Q: The target is peptide methionine sulfoxide reductase MsrA from Aeromonadaceae, with this sequence: MYRVWLWATLWWLPACLAQGAQQAVFAGGSFWVMEALFSDRPGIERVETGWMQSGPGTARRQVVRVHYNDAMLTYGDLLTLYWQAVDIHDGEGQYCDRGREFTPALYVRNALQLKWARQSRARLALTGERTPAVRILPSAEFEPAASRHQDYQARHPLLYFAYRRMCGYPDGGAFSLQPLLTGRSPASGQ

The starting design is a 66-residue minibinder: GLTVETARAIVERIIAEHPYLTESQKDLLRRVFDKAVKNGLDLYEILVFLLIMATEMNEEEKEARQ

Predicted complex (target, then binder):
Amino acid sequence: MYRVWLWATLWWLPACLAQGAQQAVFAGGSFWVMEALFSDRPGIERVETGWMQSGPGTARRQVVRVHYNDAMLTYGDLLTLYWQAVDIHDGEGQYCDRGREFTPALYVRNALQLKWARQSRARLALTGERTPAVRILPSAEFEPAASRHQDYQARHPLLYFAYRRMCGYPDGGAFSLQPLLTGRSPASGQ
Amino acid sequence: GLTVETARAIVERIIAEHPYLTESQKDLLRRVFDKAVKNGLDLYEILVFLLIMATEMNEEEKEARQ
């Protein structure tokens, strides 16, 4: 009877480990930029690039589907990252990415995500000059992008850095070739 | 000195020297140039980063067609 008990406990272990697994869907410019925002963070298990359209006649947006462990971080934590990264007053695109496909949106999957998305957007509206230009939409079918569009930042980190620098993303100024390109040598080297 | 007009002409030469770029990628490089100029970045820095972008995108497209 000892083997039967051990086997029964092993069947419950997978269910316990899966209880933390959740998904969240974010739109805000090119999906390779959103992928880079969420990748390589504790509690984020996988980030997938693709498209989502919440219904006929609505925008088909580039999105990321974030797989996360809600025992390690919450949807609220993901929203904090999102709100810091998007231009919340740009409803026509994001930075260099213009048009309906690149407009910012939160695709919510359940009542809890809807509550948190609405509350966080409302909080920003109260502390800012106006309501963020970010839609909250029901999730729909996720259309995954081709494999060449997955992990693009990880495969092309210098391209990604150049893109962010050139397009004026807030963290795009951390690296500069200016001293090397302008001929600015150490002036005190004489 | 390097003017915006001269830098734009160099951007068009960079694009022409990278034959595997798609029309969408060429348009992206032009938009990125215009945005960076508007943001006040140094023109030499802009051209270096555009060359990096064009080179990496071109090589990926070249490999995808082979």

Where do the two meet?

A: The binder's second and third helices lie against a mostly helical stretch of the target, from Arg148 to Cys167, and the loop around Cys96. Every residue mentioned with a number above 66 belongs to the target. The structures, and the effect of each mutation on binding, are computed rather than measured.

Q: With the starting design as the parent sequence, what does p.Tyr44Ile do?

A: The binder's Tyr44, in helix 3, has no lasting contact with the target. Computed binding stays about the same, so the parent sequence is kept. Isoleucine only grazes the target's Leu181, probably too lightly to matter.

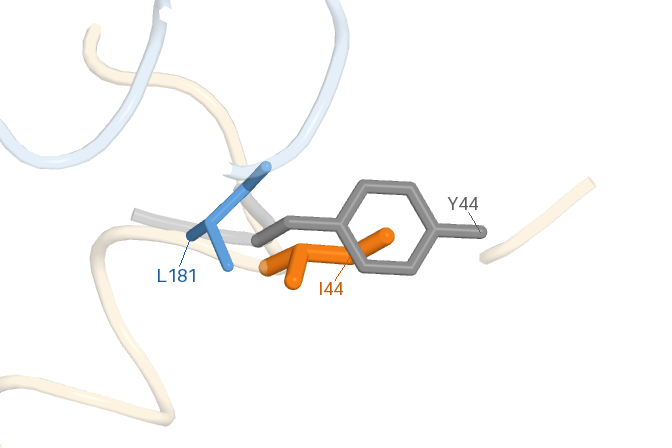
The p.Tyr44Ile site near target Leu181, with the old side chain gray, the new one orange and target residues blue. Throughout, dashed lines are the polar contacts of just the one model drawn; the text goes by what most predictions agree on, which may be fewer bonds.

Q: What about p.Tyr44Val, p.Phe49Val and p.Ile52Val together?

A: All sit in helix 3. Tyr44 has no steady partner, Phe49 rests against the target's Phe161, Ala162, Arg165 and Met166, and Ile52 meets Leu158. This design is predicted to bind more weakly and cannot be placed reliably on the target. The shorter valines may leave hydrophobic surface uncovered, though no single mutation can be blamed.

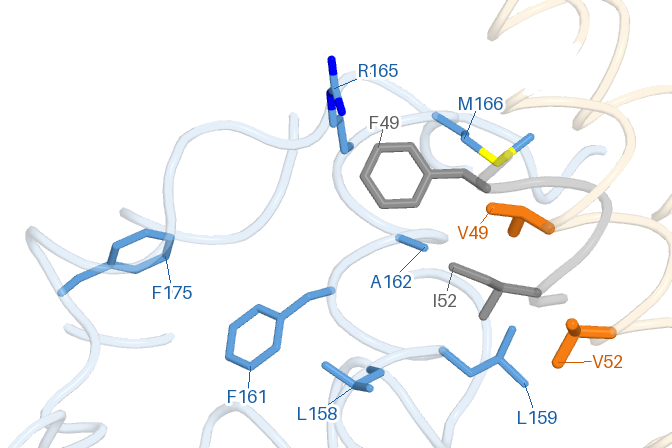
The p.Phe49Val and p.Ile52Val sites, with target residues including Leu158, Phe161, Ala162, Arg165 and Met166.

Q: How does p.Leu41Glu fare?

A: Leu41, in the binder's loop between helices 2 and 3, leans on the target's Arg165 and Met166. Computed binding goes down, and the bound arrangement is uncertain. Glutamate could in principle pair with arginine, but its charge may be a poor match for the neighbouring methionine.

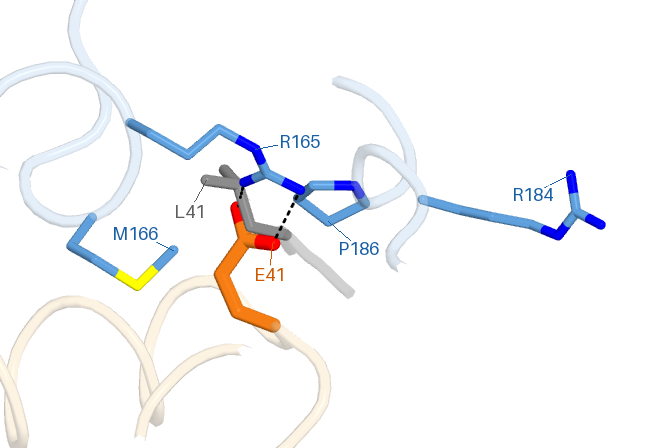
The p.Leu41Glu site with target Arg165, Met166, Arg184 and Pro186.

Q: And p.Glu56Asn?

A: Glu56, in helix 3, hydrogen-bonds to the target's His156 and touches Leu159. The prediction is weaker binding, with no dependable model of the new contacts. Asparagine is shorter and uncharged, so it may fail to reach the histidine.

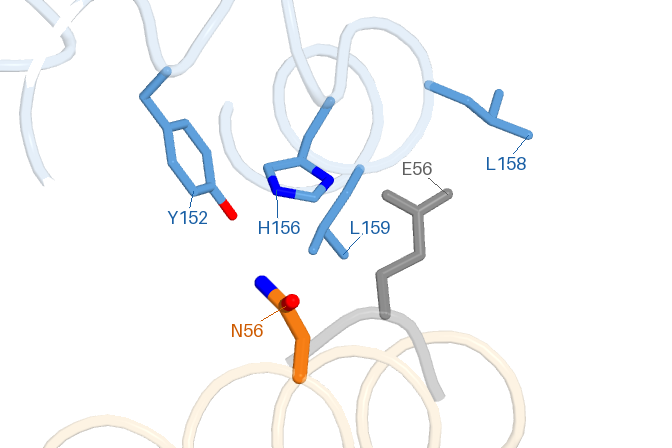
The p.Glu56Asn site with target Tyr152, His156, Leu158 and Leu159.

Q: What happens when p.Leu41Arg, p.Ile46Val and p.Glu61Val are combined?

A: Leu41 contacts the target's Arg165 and Met166, while in helix 3 Ile46 touches Met166 and Glu61 forms a salt bridge with Arg148. Computed binding goes down, and the binder's placement is unclear. Repulsion from Arg165, reduced packing and loss of the salt bridge are all plausible causes that this design cannot separate.

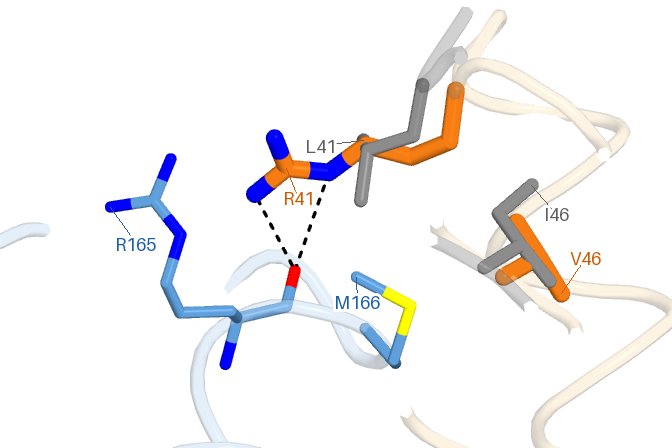
The p.Leu41Arg and p.Ile46Val sites with target Arg165 and Met166.

Q: What does p.Val32Met do?

A: Val32, in helix 2, nestles among the target's Cys96, Tyr163, Met166 and Cys167. Predicted binding is essentially unchanged, and the starting design remains the parent sequence. Methionine keeps the same neighbours, perhaps because its flexible chain adapts to the space. Helix 3 loses its contacts from Ile52 to Leu158, Met53 to Ala162 and Glu56 to His156, at no evident net cost.

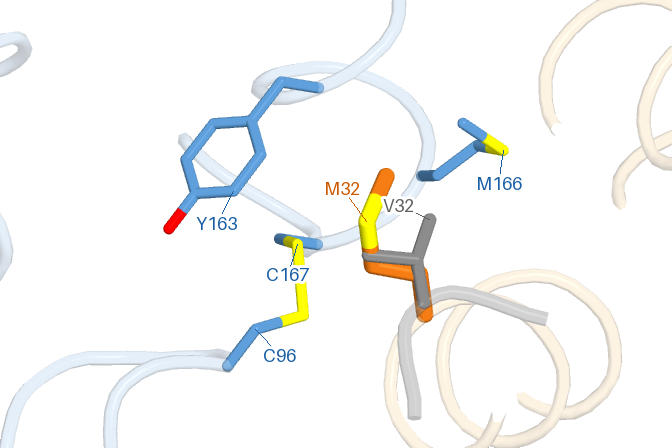
The p.Val32Met site with target Cys96, Tyr163, Met166 and Cys167.

Q: How about p.Glu60Asp?

A: Glu60, late in helix 3, lies against the target's Tyr152, hydrogen-bonds to it and forms a salt bridge with Arg155. This design is predicted to bind more tightly and becomes the parent sequence. Aspartate gives up the hydrogen bond but still touches Tyr152, and it pairs with Arg148 as well as Arg155. The shorter chain seems to position the negative charge better between the arginines.

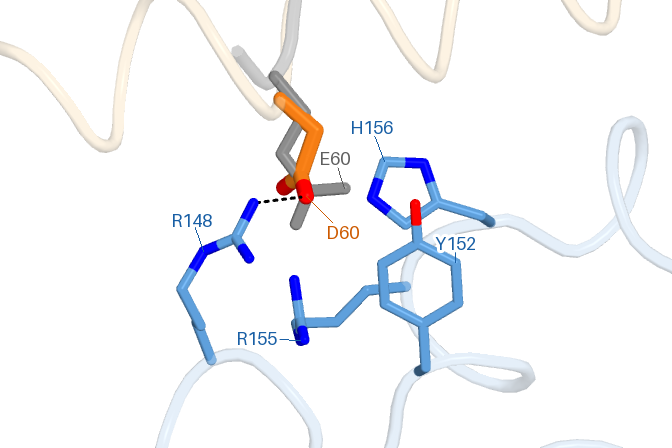
The p.Glu60Asp site with target Arg148, Tyr152, Arg155 and His156.

Q: What comes of p.Phe49Leu?

A: The binder's Phe49 ring covers the target's Phe161, Ala162, Arg165 and Met166. Computed binding goes up sharply, and the mutation is carried forward. Leucine touches the same residues, so the contacts alone do not explain the gain. It may fit more comfortably than the rigid ring while retaining reach that valine lacks.

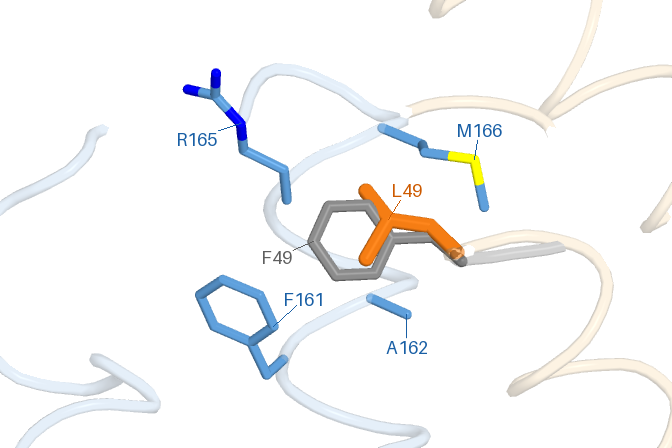
The p.Phe49Leu site with target Phe161, Ala162, Arg165 and Met166.

Q: And p.Asp60Ser?

A: In the current parent sequence, Asp60 pairs with the target's Arg148 and Arg155, rests against Tyr152 and His156, and hydrogen-bonds to that histidine. The design is predicted to bind much more weakly. Serine only brushes Arg148, Tyr152 and His156, and the binder's Ala64 loses touch with Arg148. This suggests that a short polar side chain is not enough here without the negative charge.

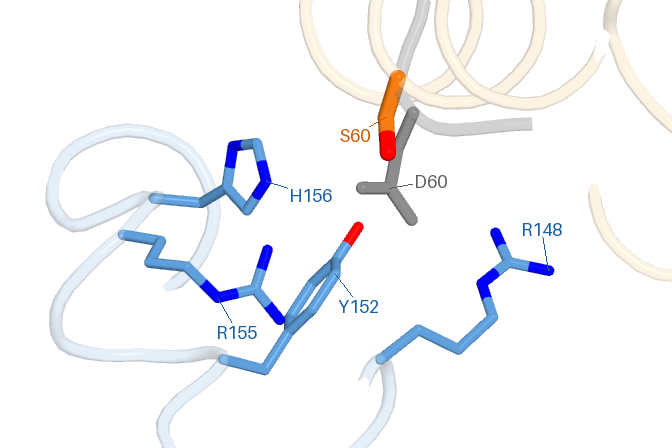
The p.Asp60Ser site with target Arg148, Tyr152, Arg155 and His156.

Q: What is the effect of p.Leu41Phe?

A: The loop's Leu41 still lies against the target's Arg165 and Met166. Computed binding goes down steeply. Phenylalanine keeps those partners, and the binder's Ile46 gains contact with Met166. However, Ala36 loses its backbone hydrogen bond to Met166, Leu49 parts from Arg165, and Met53 parts from Met166. Accommodating the ring apparently disturbs the surrounding interface in this parent sequence.

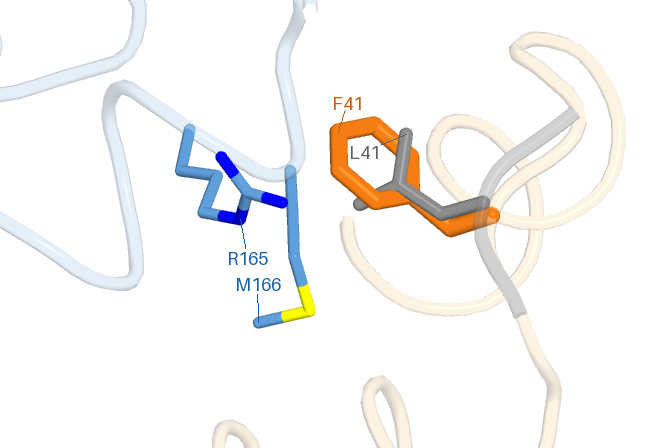
The p.Leu41Phe site with target Arg165 and Met166.

Q: What about p.Ala36Phe?

A: Ala36, in helix 2, sits against the target's Met166, and their backbones are hydrogen-bonded. Predicted binding is far weaker, and no trustworthy bound arrangement emerges. Where backbones approach this closely, there is probably no room for an aromatic ring.

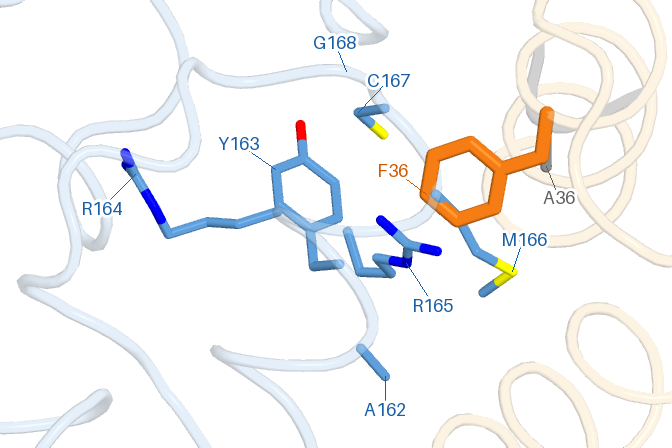
The p.Ala36Phe variant laid onto the parent sequence's pose, with target residues Ala162 through Gly168.

Q: How does p.Leu50Ala turn out?

A: Leu50, in helix 3, also presses on the target's Met166. Computed binding goes up, making this the new parent sequence. Alanine hardly reaches Met166, and the binder's Asp60 gains a hydrogen bond to Tyr152. Meanwhile Met166 loses its packing with Leu41 and Met53, and its backbone loses a hydrogen bond from Asn39. Those losses make the gain hard to explain from contacts, though relief of crowding is one possibility.

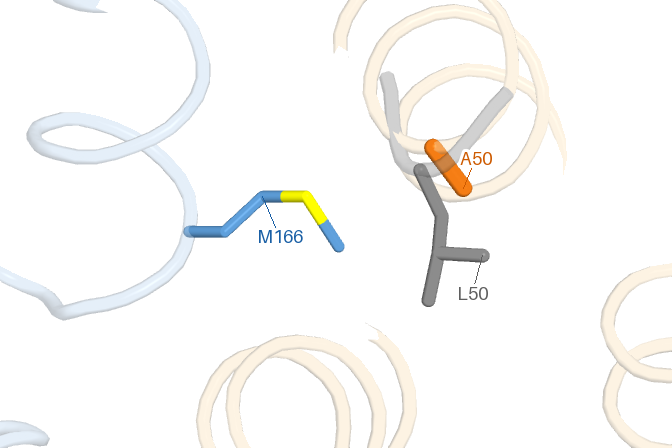
The p.Leu50Ala site with target Met166.

Q: And p.Asn39Asp?

A: Asn39, at the end of helix 2, now only skims the target's Met166, Cys167 and Gly168. Computed binding holds roughly level, so the parent sequence keeps asparagine. Aspartate lightly touches Cys167 and Gly168, and its charge is probably tolerated because it lies at the rim of the interface.

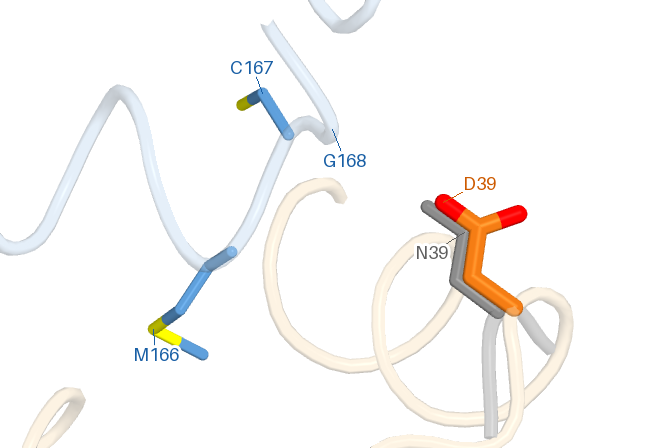
The p.Asn39Asp site with target Met166, Cys167 and Gly168.

Q: What does p.Val32Leu do?

A: The binder's Val32 contacts the target's Cys96, Tyr163, Met166 and Cys167. This design is predicted to bind far more weakly. Leucine meets the same residues, but the binder's Leu28 comes off Tyr163 and Arg31 loses its hydrogen bond to the Cys96 backbone. Leucine branches farther out than valine and is less adaptable than methionine, so it may prop helix 2 away from the target.

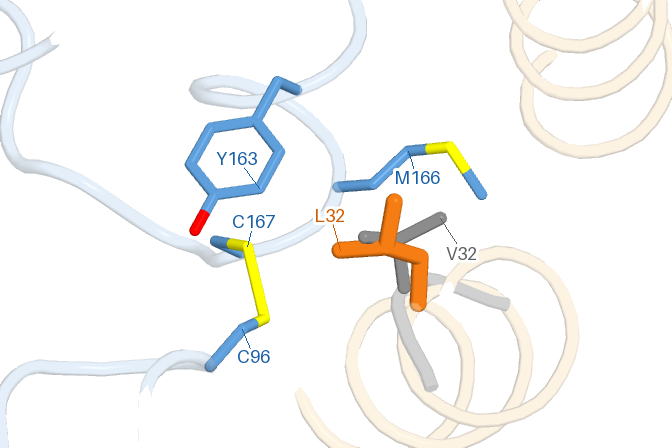
The p.Val32Leu site with target Cys96, Tyr163, Met166 and Cys167.

Q: What about p.Thr6Glu, p.Val32Ala and p.Tyr44Arg together?

A: Thr6 in helix 1 and Tyr44 in helix 3 have no persistent target contacts, while Val32 has the neighbours just described. Computed binding goes up, and all three mutations enter the parent sequence. Ala32 touches only Met166, Ala50 now settles against that methionine too, and neither Glu6 nor Arg44 engages the target steadily. A smaller residue at position 32 may let the binder sit closer, but the other changes could affect helix stability or overall electrostatics, so the credit belongs to the combination.

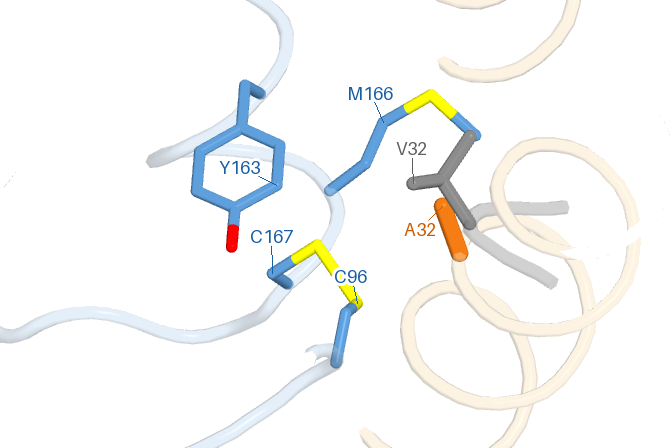
The p.Val32Ala site with target Cys96, Tyr163, Met166 and Cys167.

Q: How does p.His18Arg fare?

A: His18 lies in a binder loop with no regular target partner. There is no appreciable change in computed binding, and the mutation is not kept. Arginine finds no partner either, which is the likely reason.

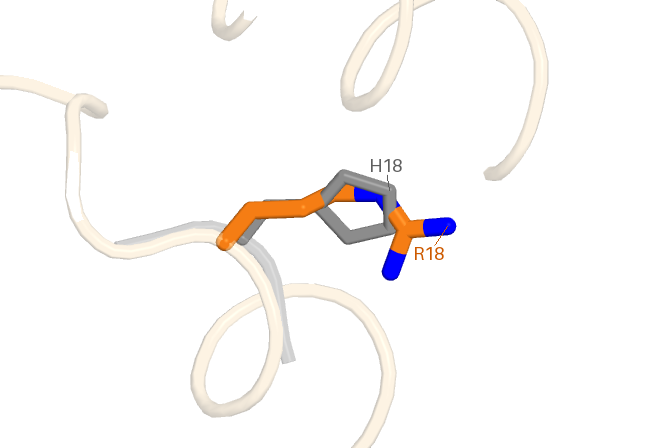
The p.His18Arg site, with no target residue close enough to be drawn.

Q: And p.Met53Asp?

A: Met53, in helix 3, stretches across the target's Leu159, Ala162, Tyr163 and Met166. Computed binding goes down by a wide margin, and the complex cannot be modelled with confidence. Aspartate would remove hydrophobic packing and put a charge against a largely nonpolar patch, where shedding its water is probably costly.

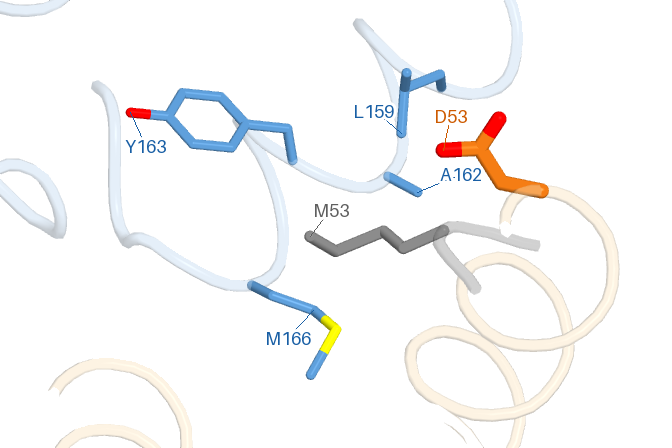
The p.Met53Asp variant laid onto the parent sequence's pose, with target Leu159, Ala162, Tyr163 and Met166.

Q: What happens with p.Leu41Tyr?

A: In this parent sequence, Leu41 rests only on the target's Arg165. The design is predicted to bind about as tightly, so leucine stays. Tyrosine keeps that contact and adds a hydrogen bond to the Arg165 backbone. That bond, or room opened by the intervening mutations, may explain why this ring is tolerated when phenylalanine is not, but the differing parent sequences prevent a direct comparison.

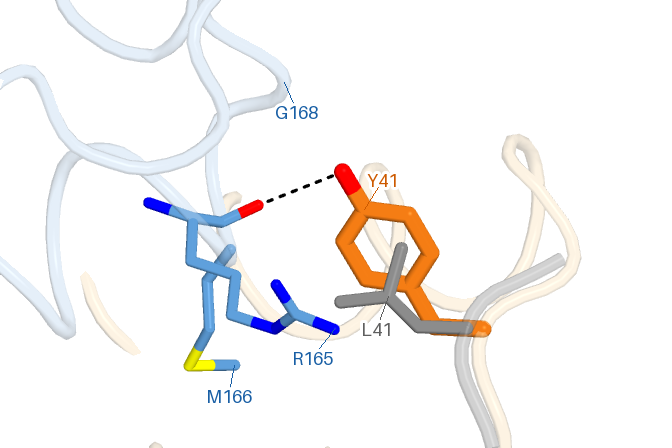
The p.Leu41Tyr site with target Arg165, Met166 and Gly168.

Q: Which design comes out best overall?

A: The one carrying p.Thr6Glu, p.Val32Ala, p.Tyr44Arg, p.Phe49Leu, p.Leu50Ala and p.Glu60Asp. It is predicted to bind far more tightly than the starting design, and its interface is modelled with confidence. Its sequence is: GLTVEEARAIVERIIAEHPYLTESQKDLLRRAFDKAVKNGLDLREILVLALIMATEMNEDEKEARQ

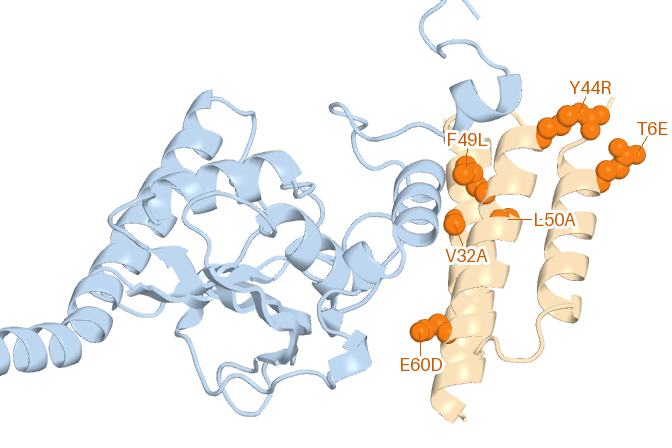
The whole final complex, with the target pale blue, the binder pale orange and side chains that differ from the start as orange spheres.

Q: So what does this target want from a binder?

A: The predictions favor a snug hydrophobic face along the target helix from Leu158 to Cys167. The binder's Leu49 and Met53 form its centre, supported by Leu28, Ile52 and Met57. Around the target's Met166 they favor small side chains: Ala36, where the backbones hydrogen-bond, Ala50, and Ala32, although that last one is supported only as part of a combination.

Polar contacts frame this face. The binder's Arg31 hydrogen-bonds to the Cys96 backbone, Glu45 pairs with Arg165, and Asp60 and Glu61 pair with Arg148. At position 60 the predictions prefer aspartate to glutamate and strongly to serine, and at 56 they prefer glutamate to asparagine.

The changes to avoid for computed binding are a bulky ring at 36, leucine at 32, aspartate at 53, glutamate or phenylalanine at 41, and trimming several helix 3 residues to valine at once. Binder positions 18, 39 and 44 appear more forgiving, at least for the substitutions considered here.